# Binding a helical face of a *Chitinophaga* depolymerase

A valine, set between a serine and an aspartate near the start of a helix, is the landmark of this site on poly(3-hydroxyalkanoate) depolymerase from *Chitinophaga solisilvae*. The sequence shown may be just one domain of the enzyme. The binder is a 91-residue miniprotein that faces it with its second and third helices. Every structure and change in binding described here is computed, not measured.

Target sequence: MKSEIIHLITQILIEIIPDLADADIDPNESFVKLGANSVDRGELIALTIERLDLNIFPTELASAQTVNELADLIEEKG

Starting binder: SKEEALKEMLEKMKEVEKFYIEKFKNQNPTEENLKENIREFRRKMEDIMEEYEDKYGLDEDEVEAKSEKALILFFTAIRSVFREKKKKNQQ

Predicted complex (target, then binder):
């Protein structure tokens, strides 16, 4: 369940930053170190909510700094 | 002050967000148009954040943190417009 969420978030991140397609994305690596600025992260959160059909206020996910943290917040609040 | 500069930055960002939402509302709802609006929006927002960081010596992490909610709301809004317009076109 969480692994499926992590996989989806990772796919969306690659859509936003295509250079990551050839990388082994560590779910515990910070978005900043992966090259995702605040604009990229805003898009990531919006797309994640849309594709998972989440009933979460988008700003509740703003504190996540890694793929794993975002997945944790989604499981907690979803 | 730095607090006033941050507030001014956020007001500028809100104006840019409003502009691109309205621009996209007046366009055909294609993936290409959505991507173009997002690309231009990204450029403008990154320029604004950089300008205020350089001019007023604002902390990059604080600028990012204060901007994050507004950026999330923009992407949510423009994607909502995209979905609504595509639904309308399928009628």
């Amino acid at each position: 369940m969480k692994s499926e969420i992590i996989h989806l978030i990772t796919q969306i991140l690659i859509e936003i930053i295509p250079d990551l397609a050839d990388a082994d994305i560590d779910p515990n690596e910070s978005f900043v170190k992966l090259g995702a600025n605040s604009v990229d992260r805003g898009e990531l959160i919006a797309l994640t909510i849309e594709r998972l059909d989440l009933n979460i206020f988008p700003t509740e996910l703003a504190s996540a700094q890694t793929v794993n943290e975002l997945a944790d917040l989604i499981e907690e609040k979803g | 002050s730095k607090e006033e500069a941050l507030k001014e930055m956020l007001e500028k960002m809100k104006e840019v967000e409003k502009f691109y939402i309205e621009k996209f509302k007046n366009q055909n709802p294609t993936e290409e148009n959505l991507k173009e609006n997002i690309r231009e929006f990204r450029r403008k927002m990154e320029d604004i954040m950089e300008e205020y960081e350089d001019k007023y010596g604002l902390d990059e992490d604080e600028v990012e943190a204060k901007s994050e909610k507004a950026l999330i709301l923009f992407f949510t809004a423009i994607r909502s417009v995209f979905r609504e317009k595509k639904k309308k076109n399928q009628q």

Each step mutates the incumbent, the best binder so far, and is judged against it.

## Around target Val39

Step 1 combines M45R and F75L. Binder Met45, on helix 2, has no stable target contact, while Phe75, on helix 3, lies against target Val39, Gly42 and Glu43. In the presence of both mutations, predicted binding appears greatly diminished, and no reliable bound arrangement emerges. Leucine may cover the flat surface over the glycine less well than a ring, but the new arginine could also be responsible.

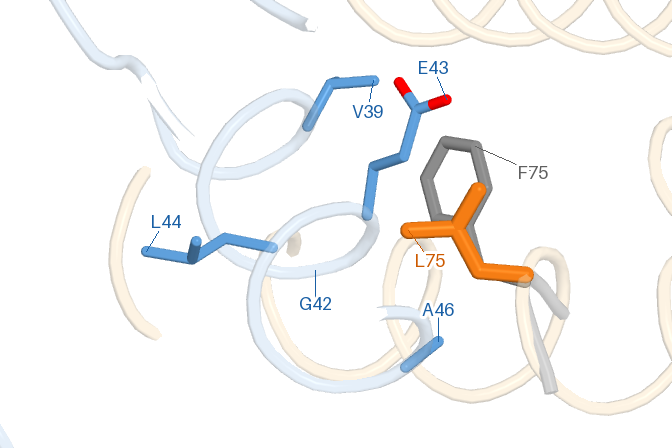
F75L overlaid on the earlier pose near target Val39, Gly42 and Glu43, with the old side chain gray, the new one orange and target residues blue. In every panel, a dashed line is a polar contact in that particular model; the text follows the consensus of the predictions, so the two can differ.

Step 2 pairs R42Y with I72V. Binder Arg42, on helix 2, rests on target Val39 and forms salt bridges to Asp40 and Glu43. Binder Ile72, on helix 3, meets target Ile45, Pro58 and Ala62. With these mutations, predicted binding weakens sharply, and the binder's placement becomes uncertain. Lost charge pairing and a smaller hydrophobic side chain are both plausible causes.

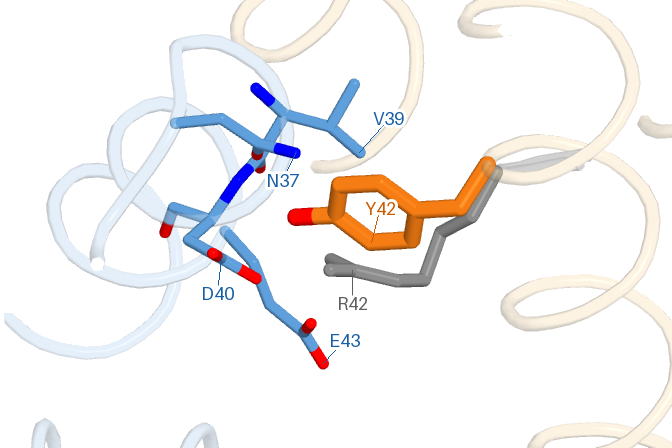
R42Y overlaid on the earlier pose near target Val39, Asp40 and Glu43.

Step 3 is E46T, replacing a helix 2 glutamate that hydrogen-bonds to target Asn37. The mutant should bind about as well as the incumbent, which stays. Threonine makes no lasting contact, while binder Arg42 now also leans on target Asp40. The hydrogen bond seems dispensable, perhaps because water can replace it.

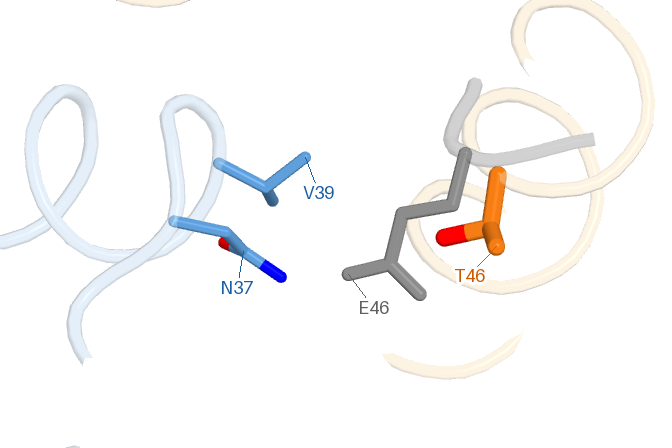
E46T beside target Asn37 and Val39.

Step 4, F75Q, changes only the ring over target Val39, Gly42 and Glu43. The predicted consequence is much worse binding, with no dependable docking. Glycine leaves the target's helix backbone open, and a flexible, polar glutamine is probably a poor cover for it.

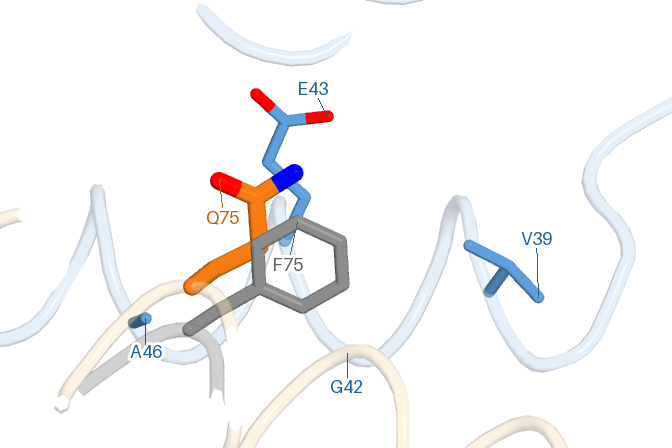
F75Q overlaid on the earlier pose near target Val39, Gly42 and Glu43.

## The rim and target Glu50

Step 5 combines N26K and M49A. Binder Asn26, on helix 1, makes no regular target contact, and Met49, on helix 2, grazes target Ser38 and Val39. In their presence, modelled binding appears diminished. Neither new residue engages the target. Alanine may leave a gap at the rim, though the two effects cannot be separated.

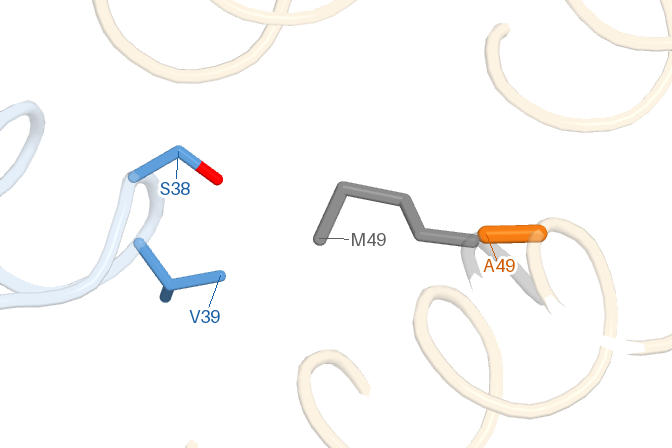
M49A near target Ser38 and Val39.

Step 6 is R79M. This helix 3 arginine lies along target Leu47 and Glu50, forming a salt bridge with the latter. With methionine, predicted binding weakens greatly, and the complex cannot be placed with confidence. Losing the bridge may contribute in this design, but so may putting a long, oily side chain beside an acid.

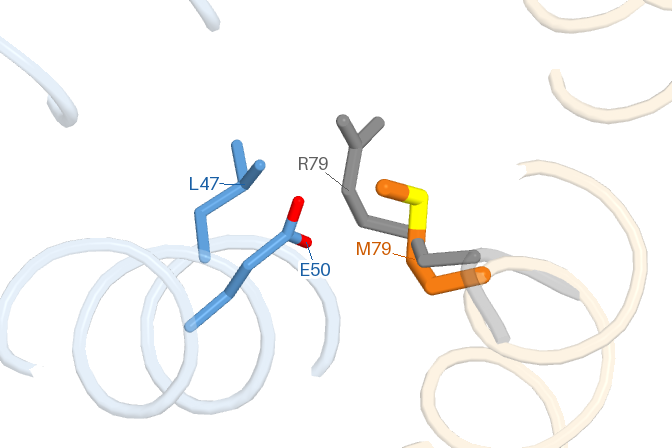
R79M overlaid on the earlier pose near target Leu47 and Glu50.

Step 7 joins M49L, at the light contact with target Ser38 and Val39, to R79E, at the bridge to target Glu50. The mutant should bind far less avidly than the incumbent, and its position is again unresolved. Repulsion between the glutamates is a reasonable suspect, although the leucine is not tested alone.

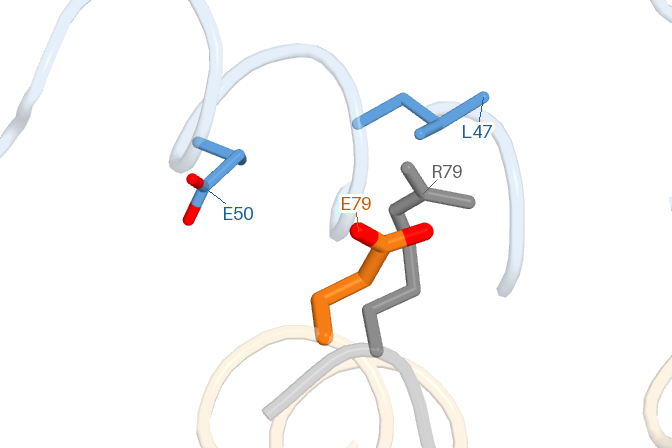
R79E with target Leu47 and Glu50.

Step 8, Q27M, alters a binder loop residue with no persistent target contact. Predicted binding improves, and Q27M joins the incumbent. Methionine makes no such contact either, so the interface does not explain the gain.

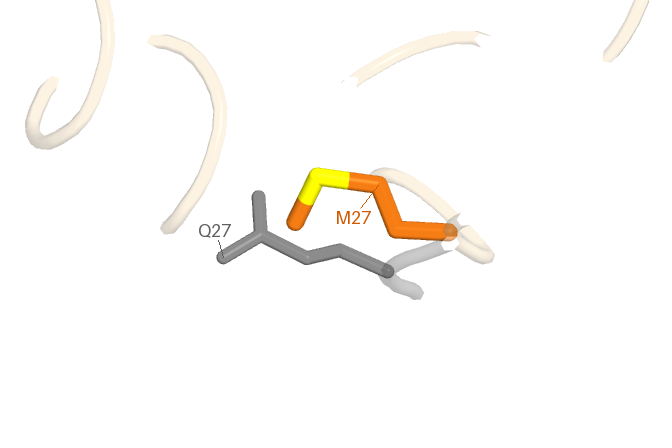
Q27M, with no target residue close enough to draw.

## Helix 2 and target Asn37 to Glu43

Step 9 combines F41Y and R42N. Binder Phe41 only brushes target Val39, while Arg42 touches that valine and bridges target Asp40 and Glu43. In the presence of this pair, predicted binding appears severely diminished, without a trustworthy bound structure. Short, neutral asparagine cannot supply those salt bridges, a likely cause, though the tyrosine's added hydroxyl may matter too.

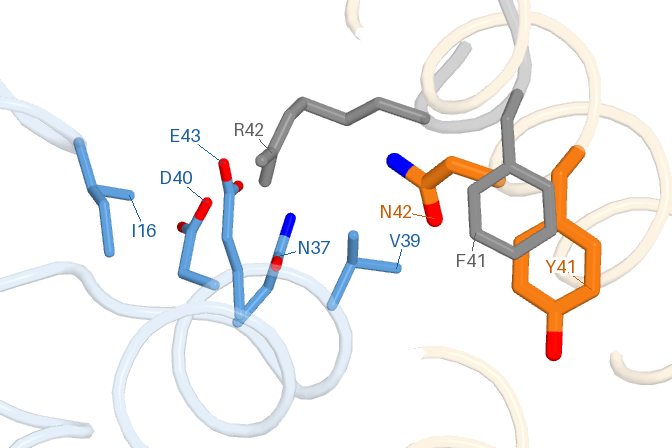
R42N and F41Y near target Val39, Asp40 and Glu43.

Step 10, M49K, revisits the methionine at the edge of target Ser38 and Val39. With lysine, predicted binding holds roughly steady, and the incumbent stays. The new side chain hydrogen-bonds to Ser38, apparently an even trade for a slight hydrophobic contact.

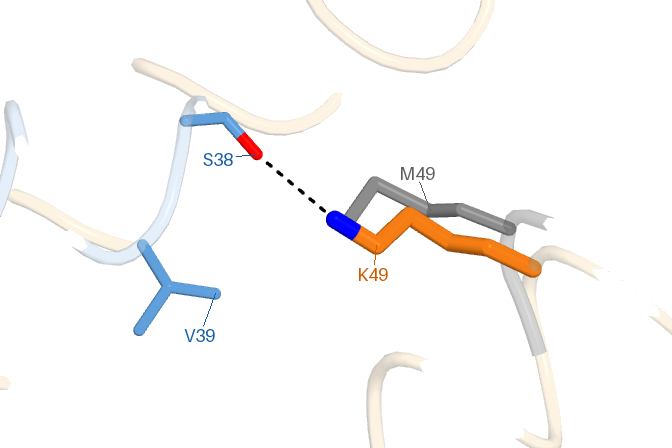
M49K beside target Ser38 and Val39.

Step 11 pairs R42K with E46L, changing the binder's partners for the target's Asp40–Glu43 pair and for Asn37. The mutant should bind less avidly than the incumbent. Lysine keeps the salt bridges and the Val39 contact, leucine lies against Asn37 and Val39, and binder Phe41 settles onto Val39. However, binder Glu64 loses its hydrogen bonds to target Ser38, and binder Glu68 its bridge to target Arg41. A small shift across the interface may be the cost, and either mutation could cause it.

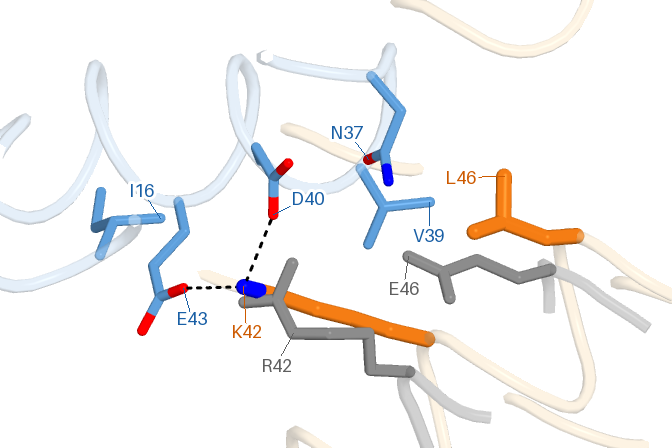
R42K and E46L near target Asn37, Val39, Asp40 and Glu43.

Step 12 combines E46N and E68L. Binder Glu46 hydrogen-bonds to target Asn37, and Glu68, on helix 3, forms a salt bridge with target Arg41. Here predicted binding improves greatly, and both mutations enter the incumbent. Asn46 preserves the hydrogen bond, while Leu68 nestles against target Ser38, Arg41 and Ala62. Binder Ser67 takes over hydrogen bonding to Ser38 from Glu64. Burying leucine may be worth more than an exposed ion pair, and removing two acids may suit this acidic target, but neither mutation can be credited alone.

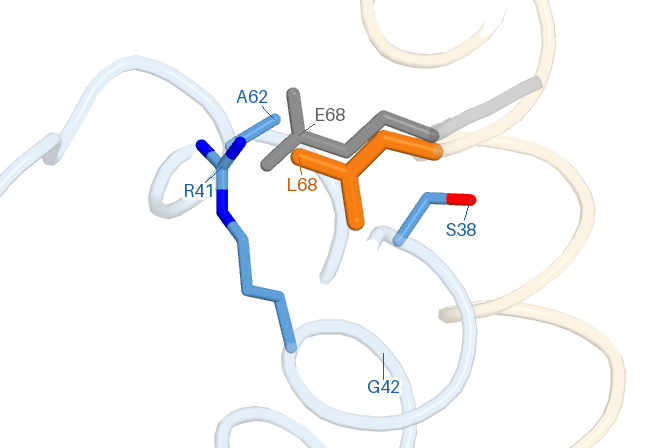
E68L among target Ser38, Arg41 and Ala62.

Step 13 is R42D, reversing the charge that faces target Asp40 and Glu43. In its presence, modelled binding appears strongly diminished. Aspartate still touches target Val39 and hydrogen-bonds to Asn37, but it sits close to the like-charged Asp40. Binder Asn46 loses its bond to Asn37, and binder Ser67 and Leu68 release target Ser38. Repulsion in place of attraction probably unsettles this whole end of the site.

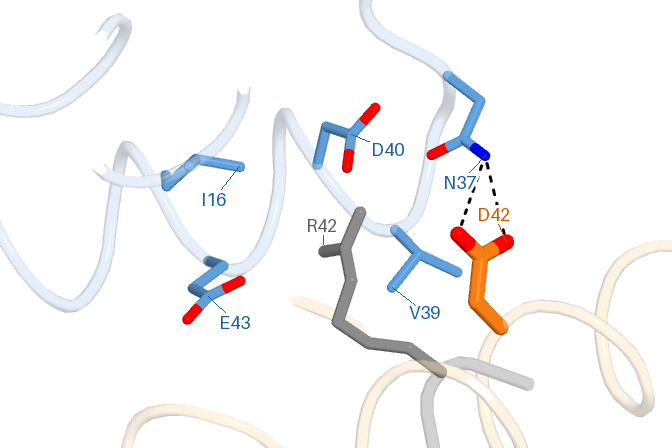
R42D near target Asn37, Asp40 and Glu43.

## Helix 3, from target Gly42 to Ala62

Step 14 combines K69N and F75I. Binder Lys69 rests against target Thr59 and Ala62, and Phe75 covers target Val39, Gly42 and Glu43. With these mutations, predicted binding weakens greatly. Asn69 keeps only Thr59, and Ile75 reaches target Ala46 but leaves Val39. Among other shifts, binder Glu64 trades its bridge to target Arg41 for a bond to the Ser38 backbone. The result fits a preference for a ring at binder position 75, though K69N may share the blame.

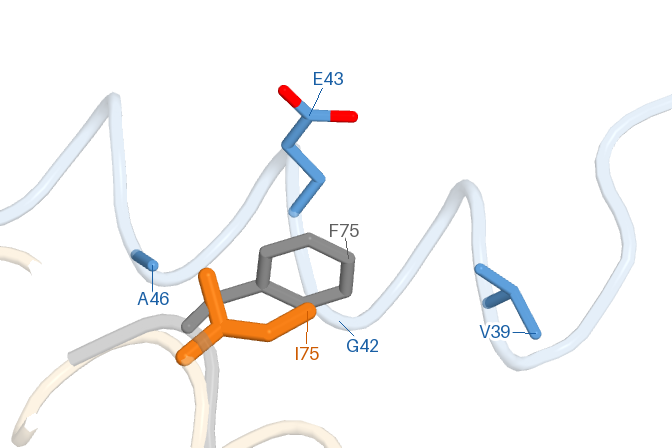
F75I near target Val39, Gly42, Glu43 and Ala46.

Step 15 pairs L73V with R79N. Binder Leu73 contacts target Thr59, while Arg79 touches target Leu47 and bridges to Glu50. The mutant should bind much as the incumbent does, and it is not adopted. Val73 just skims Thr59, Asn79 skims target Ala46, Leu47 and Glu50, and binder Glu64 loses its bridge to target Arg41. The salt bridge from position 79 therefore seems optional here. Small, polar asparagine may fit better than methionine or glutamate, or the mutations adopted since those steps may make the interface more forgiving.

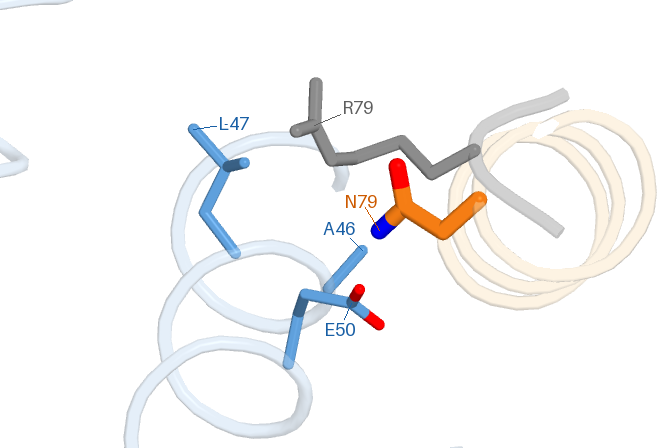
R79N near target Ala46, Leu47 and Glu50.

Step 16 combines F24L and T76Y. Binder Phe24, on helix 1, has no sustained target contact, and Thr76 touches target Pro58. Predicted binding improves, and both mutations are kept. Leu24 stays out of the interface, while Tyr76 spans target Ile49 and Pro58. Binder Asn46 gains contact with target Val39, and Glu64 resumes hydrogen bonding to target Ser38 in place of Ser67, giving up its bridge to Arg41. The ring's wider hydrophobic coverage is a likely source of the gain, though F24L may contribute.

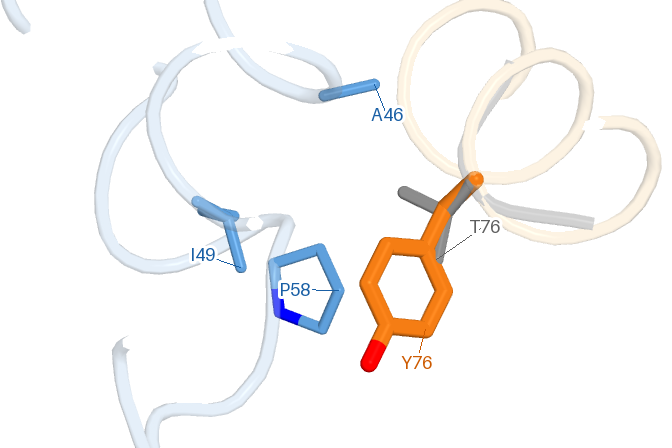
T76Y near target Ala46, Ile49 and Pro58.

## The assembled interface

The best design carries F24L, Q27M, E46N, E68L and T76Y. It is predicted to bind far better than the starting binder, with a confidently modelled interface.

Final binder: SKEEALKEMLEKMKEVEKFYIEKLKNMNPTEENLKENIREFRRKMNDIMEEYEDKYGLDEDEVEAKSLKALILFFYAIRSVFREKKKKNQQ

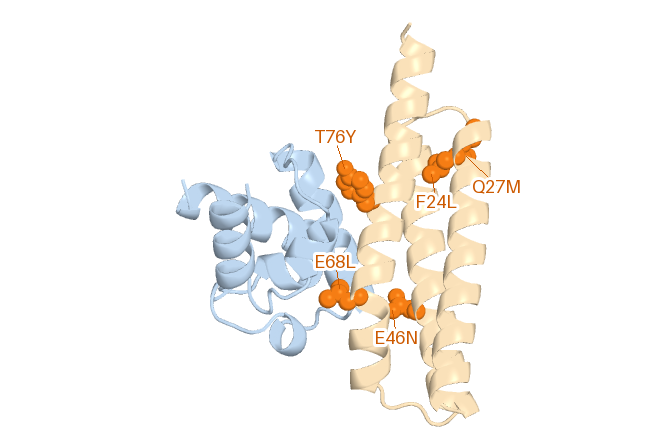
The final complex, with the target pale blue, the binder pale orange and the side chains that differ from the start as orange spheres.

The predictions favor a hydrophobic stripe on binder helix 3, bordered by polar contacts. Its clearest preference is Phe75 over target Val39, Gly42 and Glu43. Binder Leu71 beside target Ser38 and Val39, and Ile72 against target Ile45 and Pro58, fill out the stripe, although neither is tested alone. Leu68 by target Arg41 and Ala62, and Tyr76 across target Ile49 and Pro58, extend it, each favored as part of a pair of mutations.

At the border, the models favor arginine at binder position 42, facing target Asp40 and Glu43. Polar side chains at 46 and 64 suit target Asn37 and Ser38, though individual hydrogen bonds seem negotiable. Near target Glu50, binder position 79 takes arginine or, in the one setting tried, asparagine. The predictions argue against acids at 42 or 79, methionine at 79, neutral replacements for Arg42, and giving up the aromatic ring at 75.